Ranking variants of a minibinder against a predicted methyltransferase

The target is a predicted methyltransferase, with this sequence: MAKNFFSKVYDLVARIPRGKVTTYGQIAFMLGEPRSARIVGWAMRKAPSHLPCHRVVKKSGELSPDYVFGSSDIQRALLKSEGIIFKKDGHIDMKKYLWDGR

The starting minibinder has this sequence: SKMAERKLERMAKKLVKILRKIRKETKNDAALANKKSKAFKKPMKEFGDTAKKDGLTKSKVYKKLIEEIAGDLQKVLAQ

Backbone model:
Amino acid sequence: MAKNFFSKVYDLVARIPRGKVTTYGQIAFMLGEPRSARIVGWAMRKAPSHLPCHRVVKKSGELSPDYVFGSSDIQRALLKSEGIIFKKDGHIDMKKYLWDGR
Amino acid sequence: SKMAERKLERMAKKLVKILRKIRKETKNDAALANKKSKAFKKPMKEFGDTAKKDGLTKSKVYKKLIEEIAGDLQKVLAQ
Repeated sequence: MAKNFFSKVYDLVARIPRGKVTTYGQIAFMLGEPRSARIVGWAMRKAPSHLPCHRVVKKSGELSPDYVFGSSDIQRALLKSEGIIFKKDGHIDMKKYLWDGR
Repeated sequence: SKMAERKLERMAKKLVKILRKIRKETKNDAALANKKSKAFKKPMKEFGDTAKKDGLTKSKVYKKLIEEIAGDLQKVLAQ
């Protein structure tokens, strides 16, 4: 009952460590539904506000337009406060900061 | 303009007050924090939209205000 796909997305997002990020596609992959990144995006729009949704970014390391926080600048400031250093183009170095579920 | 910057400053002060109230009212209660955090989303969107409309998103004033808002939001999220 509490284990529908959205619920599984939220459980996984809650586990993303401070100072790390993941992507919509990576969440979909880890939940056994690798083609469902768009559905993960839907789940994120409805996510409880206490979850660390700011730690979910695009595959390229680009920040999302703000359906969760109202501004990608807020997302950037939160990630910076967690120790993430952004590249000059505004993207996150995904090789350094990507959380793989472990 | 200076008038546009003062407007953003007033909007940011309101946002910070909302966040501090949420944090105080929801201490040790993540479910209540989630419920109360809905009061933040619309005013935050309005702040961002106003900054874009007024061409202030690259200004020092805007960047400082964003950092202040994010600081208080982080405290709510860390509960």

Every structure and outcome below expresses a computational view of the interface, and none is a laboratory measurement.

Round 1 makes I69H in helix 3 of the starting design, the first template, and the variant ranks worse. Binder Ile69 lies against target Ile74, whereas histidine finds no lasting partner and the binder sits differently. A polar ring is probably a poor substitute at this hydrophobic contact, and the template is unchanged.

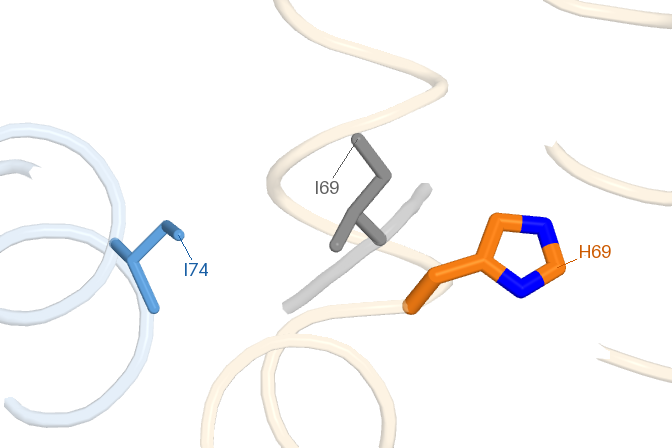
I69H beside target Ile74, with the old side chain in gray, the new one in orange and the target in blue. These views use one predicted model apiece and draw its polar contacts as dashes; the text counts only contacts that most of the models share.

Round 2 combines Y62E and L77Q, and scores far below the template. Binder Tyr62 rests on and hydrogen bonds to target Asp73, while Leu77, further along helix 3, meets target His50. The variant cannot be placed reliably. Charge repulsion from the aspartate and the loss of a nonpolar contact are both plausible causes.

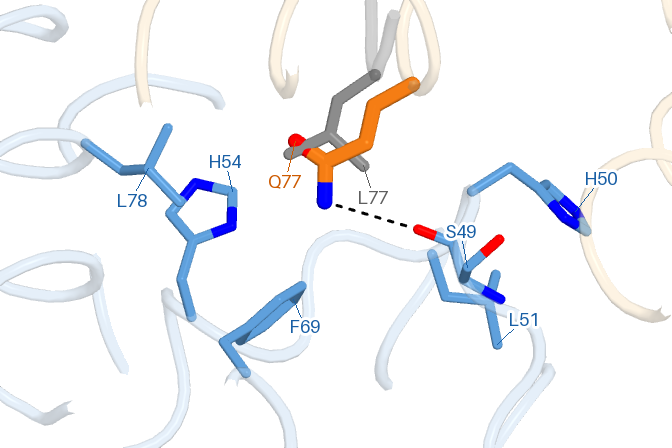
L77Q with target Ser49, His50, Leu51, His54, Phe69 and Leu78.

In round 3, A70P and L77S are predicted to be very harmful. Binder Ala70 only grazes target Ile74, Ala77 and Leu78, and the variant has no dependable docked position. Proline may distort helix 3, and serine may be too small to cover target His50, but their effects cannot be separated.

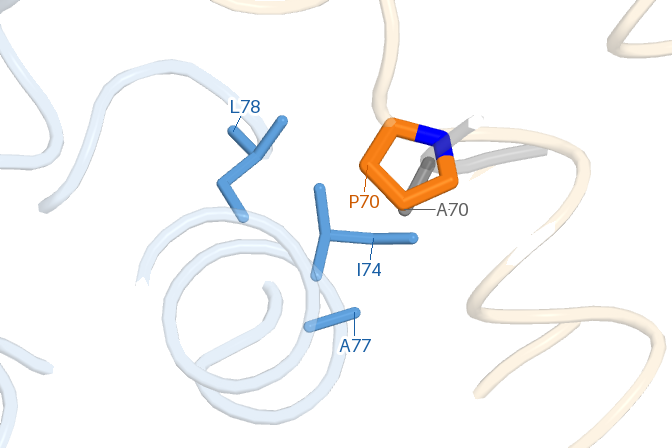
A70P with target Ile74, Ala77 and Leu78.

Round 4 tries K41M and L73M, and the ranking is essentially unchanged. In binder helix 2, Met41 settles against target Val68 and Phe69, where lysine makes only glancing contacts. Binder Met73 keeps leucine's contact with target Leu78 and adds target Phe69 and Ile74, though binder Asn34 loses its packing with target His50. New contacts evidently need not mean a better design, and neither mutation is kept.

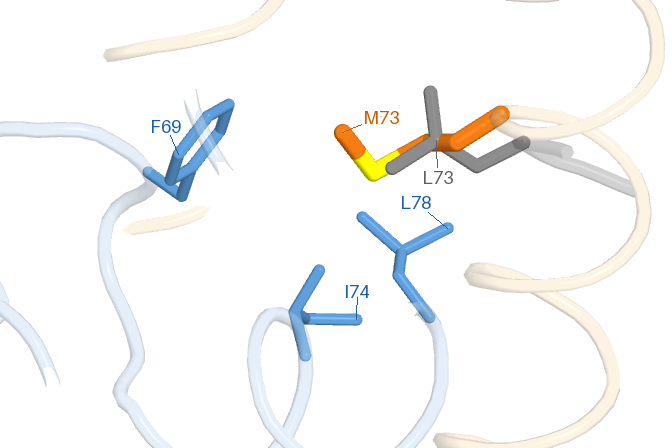
L73M with target Phe69, Ile74 and Leu78.

With Y62N and L77T in round 5, the modelled interaction gets weaker. Binder Asn62 scarcely reaches target Asp73, giving up the tyrosine's hydrogen bond and packing, while binder Thr77 still meets target His50. This points toward position 62 as the cause, although the smaller threonine may share the cost.

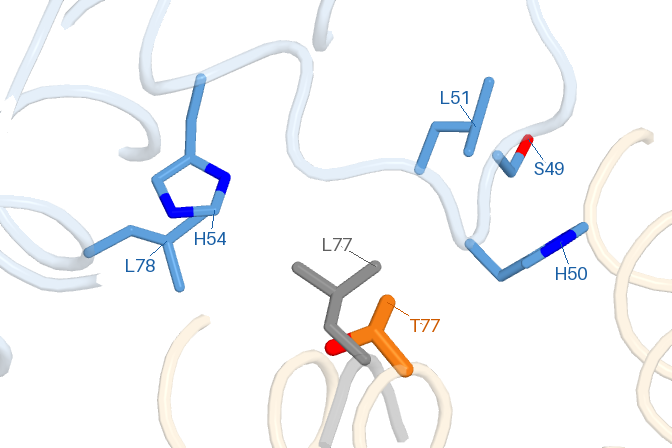
L77T with target Ser49, His50, Leu51, His54 and Leu78.

Round 6 makes I66K alone, and it ranks far worse. Ile66, in binder helix 3, fits against Asp73 and Ile74 on a target helix, and with lysine no convincing complex emerges. Although an aspartate is nearby, the site seems to need compact hydrophobic packing more than a complementary charge.

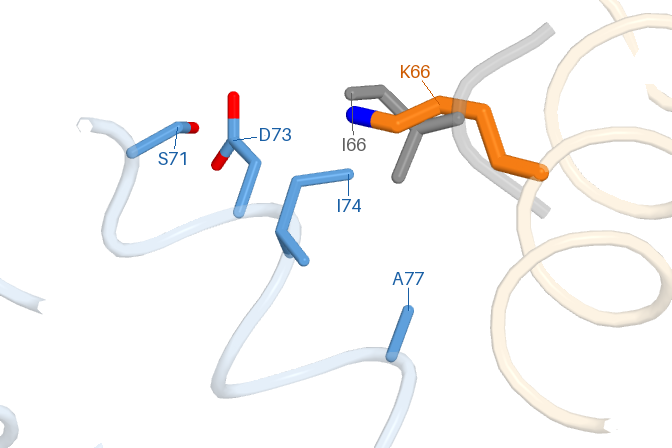
I66K with target Ser71, Asp73, Ile74 and Ala77.

Round 7 pairs N34D with L77P and scores below the template. Asn34, in binder helix 2, touches Pro48 and His50 in a target loop and hydrogen bonds to the backbone of Ser49 between them. Aspartate, which lacks the amide's hydrogen bond donor, merely brushes target Ala47 and Pro48. Binder Pro77 makes no lasting contact, and the binder shifts. Either mutation could loosen its hold on the loop.

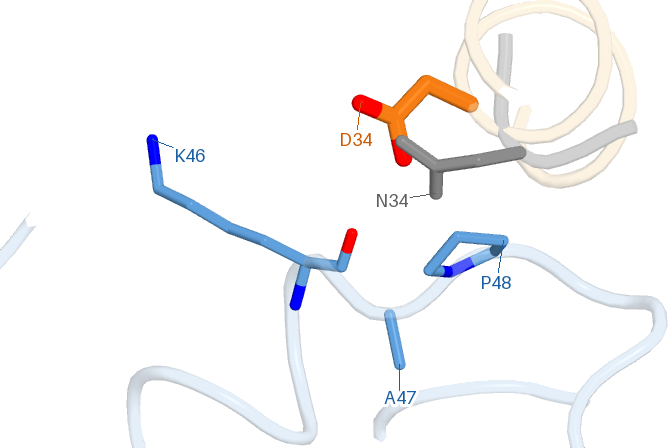
N34D with target Lys46, Ala47 and Pro48, the old binder superimposed on the new pose.

Round 8 introduces G48L and Q74G, and the variant ranks better. Binder Gly48 in helix 2 has no regular partner, but leucine reaches target Phe69, Ser71 and Ile74. Binder Gly74 gives up the glutamine's hydrogen bond to target Ser81. The added hydrophobic packing plausibly outweighs that loss, though neither mutation is tested alone. Both enter the template.

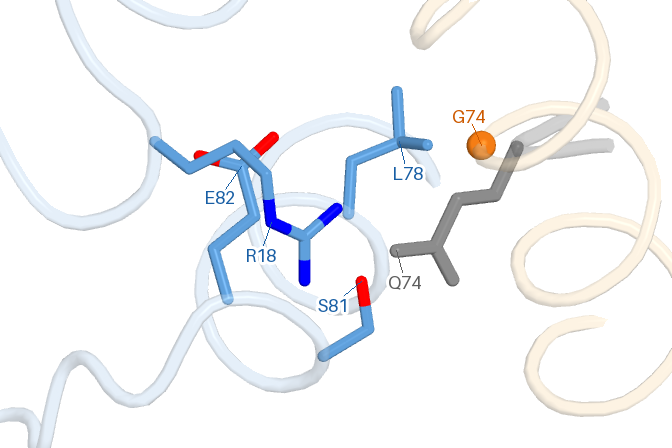
Q74G with target Arg18, Leu78, Ser81 and Glu82.

In round 9, A70L makes the modelled interaction much weaker. Binder Ala70 now nestles against target Ala77 and Leu78, and the leucine variant has no reliable placement. Since both side chains are nonpolar, size is the likely problem: the helices seem to approach too closely for much more than a methyl group.

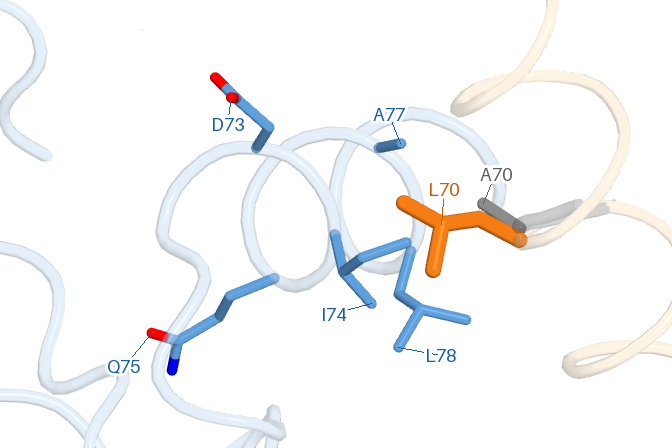
A70L superimposed on the template's pose, with target Asp73, Ile74, Gln75, Ala77 and Leu78.

Round 10 tests I66Q, which scores far below the template. Glutamine only skims target Asp73 and Ile74, where the binder's isoleucine is well seated. Together with the lysine result, this suggests that losing the branched hydrophobic side chain is costly whether or not its replacement is charged.

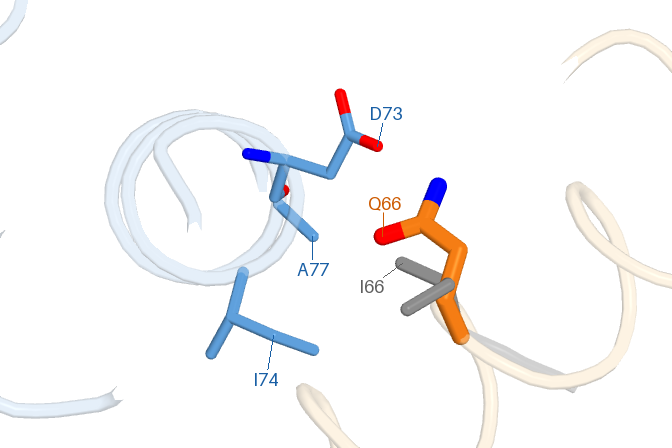
I66Q with target Asp73, Ile74 and Ala77.

Round 11 brings N34W and G74Y, a pair predicted to be very harmful. Binder Trp34 leans on target Ser49 and His50 but lacks the hydrogen bonds that asparagine makes to them in this template. Binder Tyr74 gains contacts with target Arg18, Leu78 and Glu82, including a hydrogen bond to the arginine. Lost bonds to the loop may explain the result, as may excess bulk at either site.

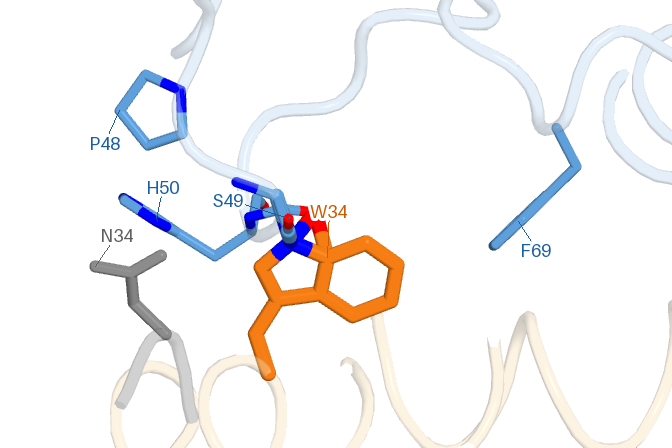
N34W with target Pro48, Ser49, His50 and Phe69.

With A33L and M44L in round 12, both in helix 2, the modelled interaction gets stronger. Binder Leu33 reaches target His50, which alanine does not engage. Binder Leu44 retains methionine's contact with target Phe69, though here not the one with target Ile74. Nearby, binder Ala30 meets target His50 and binder Ser37 hydrogen bonds to target Ser49. Better coverage of this loop is a reasonable explanation, but the gain belongs to the pair, and both are carried forward.

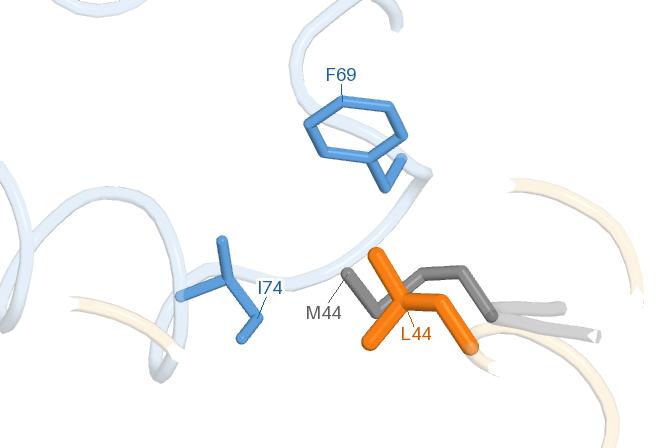
M44L with target Phe69 and Ile74.

Round 13 combines L48Q and A70F, and ranks far worse. In the template, binder Leu48 contacts target Ser71 and Ile74, and binder Ala70 contacts target Ala77 and Leu78. The variant's position is too uncertain to assign contacts. Crowding at position 70 would agree with round 9, although a polar residue at 48 may also hurt.

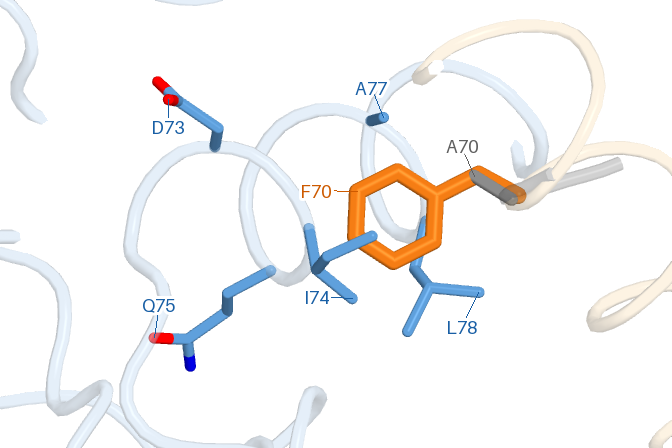
A70F superimposed on the template's pose, with target Asp73, Ile74, Gln75, Ala77 and Leu78.

Round 14 makes S37L in helix 2, and it is predicted to be helpful. The binder trades serine's hydrogen bond to target Ser49 for leucine's packing across target Ser49 and His50, and binder Asn34 regains contact with that histidine. Covering the loop is apparently worth more than a hydrogen bond that water could also supply. Leu37 joins the template.

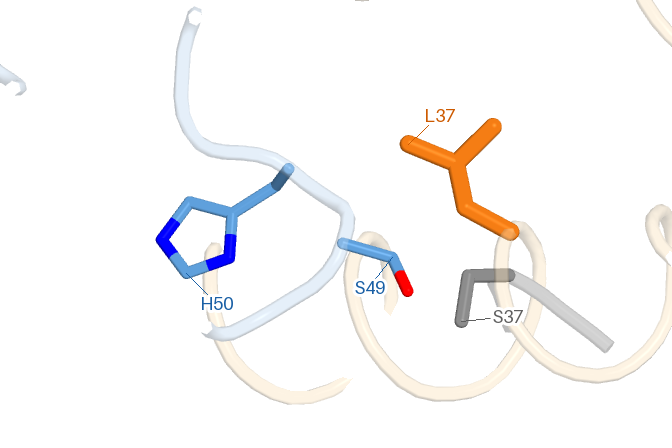
S37L with target Ser49 and His50.

In round 15, A30E and K63E are predicted to be harmless, ranking about level with the template. Binder Glu30 touches target His50 as alanine does, and binder position 63 has no steady partner with either side chain. Both sites appear to tolerate a negative charge, but the mutations are not kept.

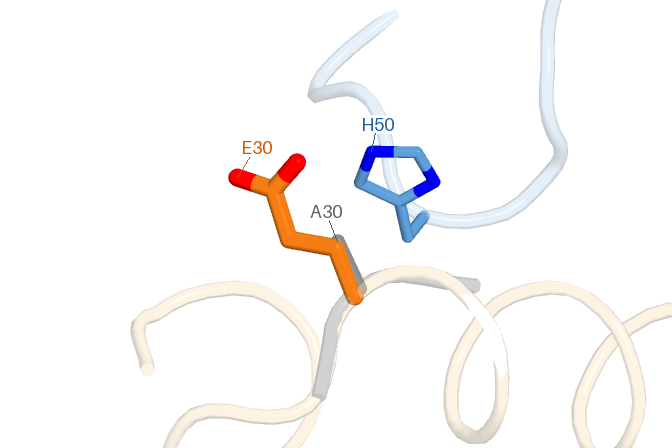
A30E with target His50.

Round 16 tries A70F with L73F and scores far below the template. Binder Phe70 contacts target Phe69, Ile74 and Leu78, leaving target Ala77, while binder Phe73 keeps leucine's partners, target Phe69 and Leu78. Binder Lys63 gains a salt bridge to target Asp73, but binder Tyr62 loses its hydrogen bond there. The rings probably disturb the seating of helix 3, in keeping with the other enlargements at position 70.

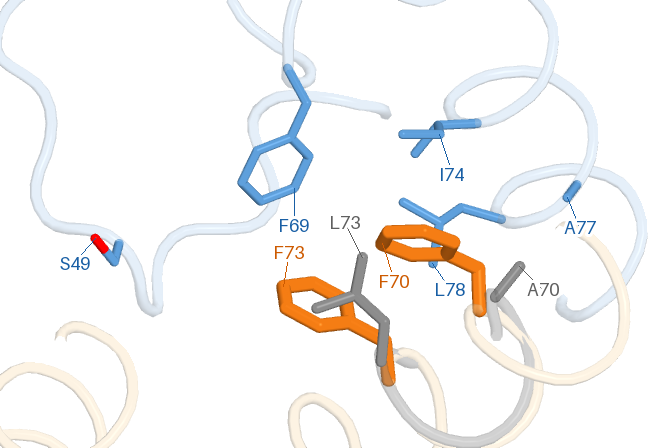
A70F and L73F with target Ser49, Phe69, Ile74, Ala77 and Leu78.

With L37I and A70Q in round 17, the modelled interaction gets much weaker. Binder Ile37 stays on target Ser49 but exchanges target His50 for Phe69. Binder Gln70 keeps alanine's contacts and adds a hydrogen bond to target Ser81. The contacts alone do not explain so large a drop, though crowding at 70 and poorer coverage of the histidine are both possible.

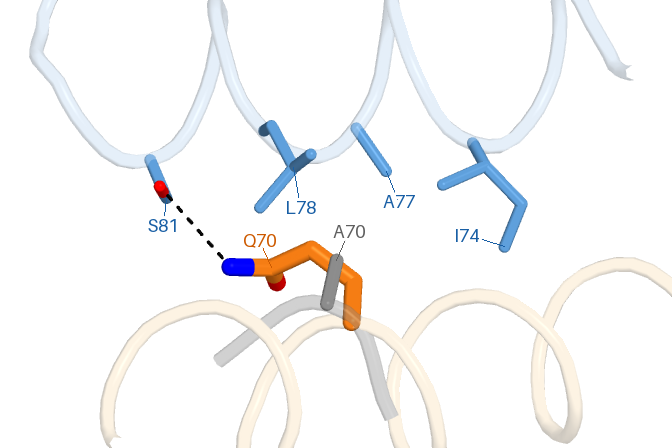
A70Q with target Ile74, Ala77, Leu78 and Ser81.

Round 18 makes L33F, which ranks worse. Phenylalanine meets target His50 as leucine does, but binder Ala30 loses that contact, and binder Asn34 leaves target Pro48 while gaining a hydrogen bond to the histidine. The larger ring seems to unsettle its neighbors' fit, so Leu33 stays.

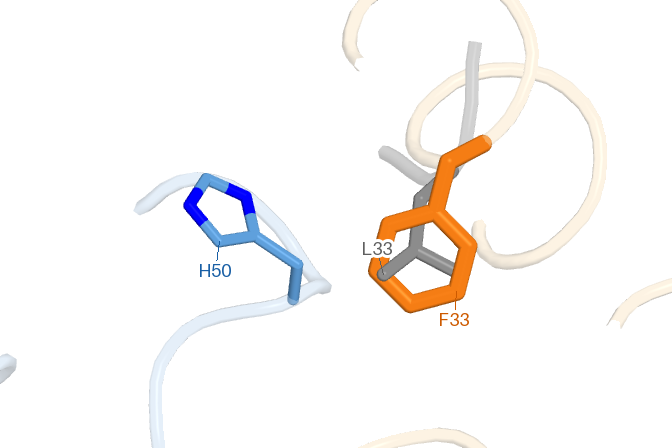
L33F with target His50.

The best design overall is the template from round 14, carrying A33L, S37L, M44L, G48L and Q74G. It ranks far better than the start, and its interface is predicted with confidence. Its sequence is: SKMAERKLERMAKKLVKILRKIRKETKNDAALLNKKLKAFKKPLKEFLDTAKKDGLTKSKVYKKLIEEIAGDLGKVLAQ

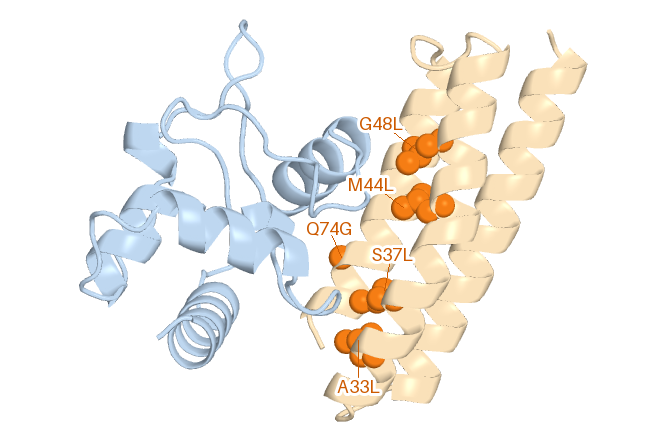
The final complex, with the target in pale blue, the binder in pale orange and the side chains that differ from the start as orange spheres.

The predictions favor a binder that covers the target's Pro48 to His50 loop with moderately sized aliphatic side chains. Leucine suits binder positions 33 and 37, with Asn34 hydrogen bonding to the backbone of target Ser49 and Leu77 spanning target His50 and Leu78. Every variant that replaces Asn34 or Leu77 ranks lower, though each carries a second mutation. Around target Phe69, Ile74 and Leu78, the favored design places leucines at binder positions 44 and 73. Binder Leu48 arrives in a favorable pair but is not among the final design's main contacts, so its role is less certain.

Along the target helix that holds Asp73, Ile74, Ala77 and Leu78, the predictions favor a tyrosine at binder position 62 to reach the aspartate, a hydrophobic isoleucine at 66 and a small alanine at 70. The clearest things to avoid in the binder are polar or charged residues at 66 and added bulk at 70, followed by histidine at 69 and phenylalanine at 33. Extra hydrophobic surface is predicted to help where there appears to be room for it, as over the target loop, and to harm where the helices already meet closely.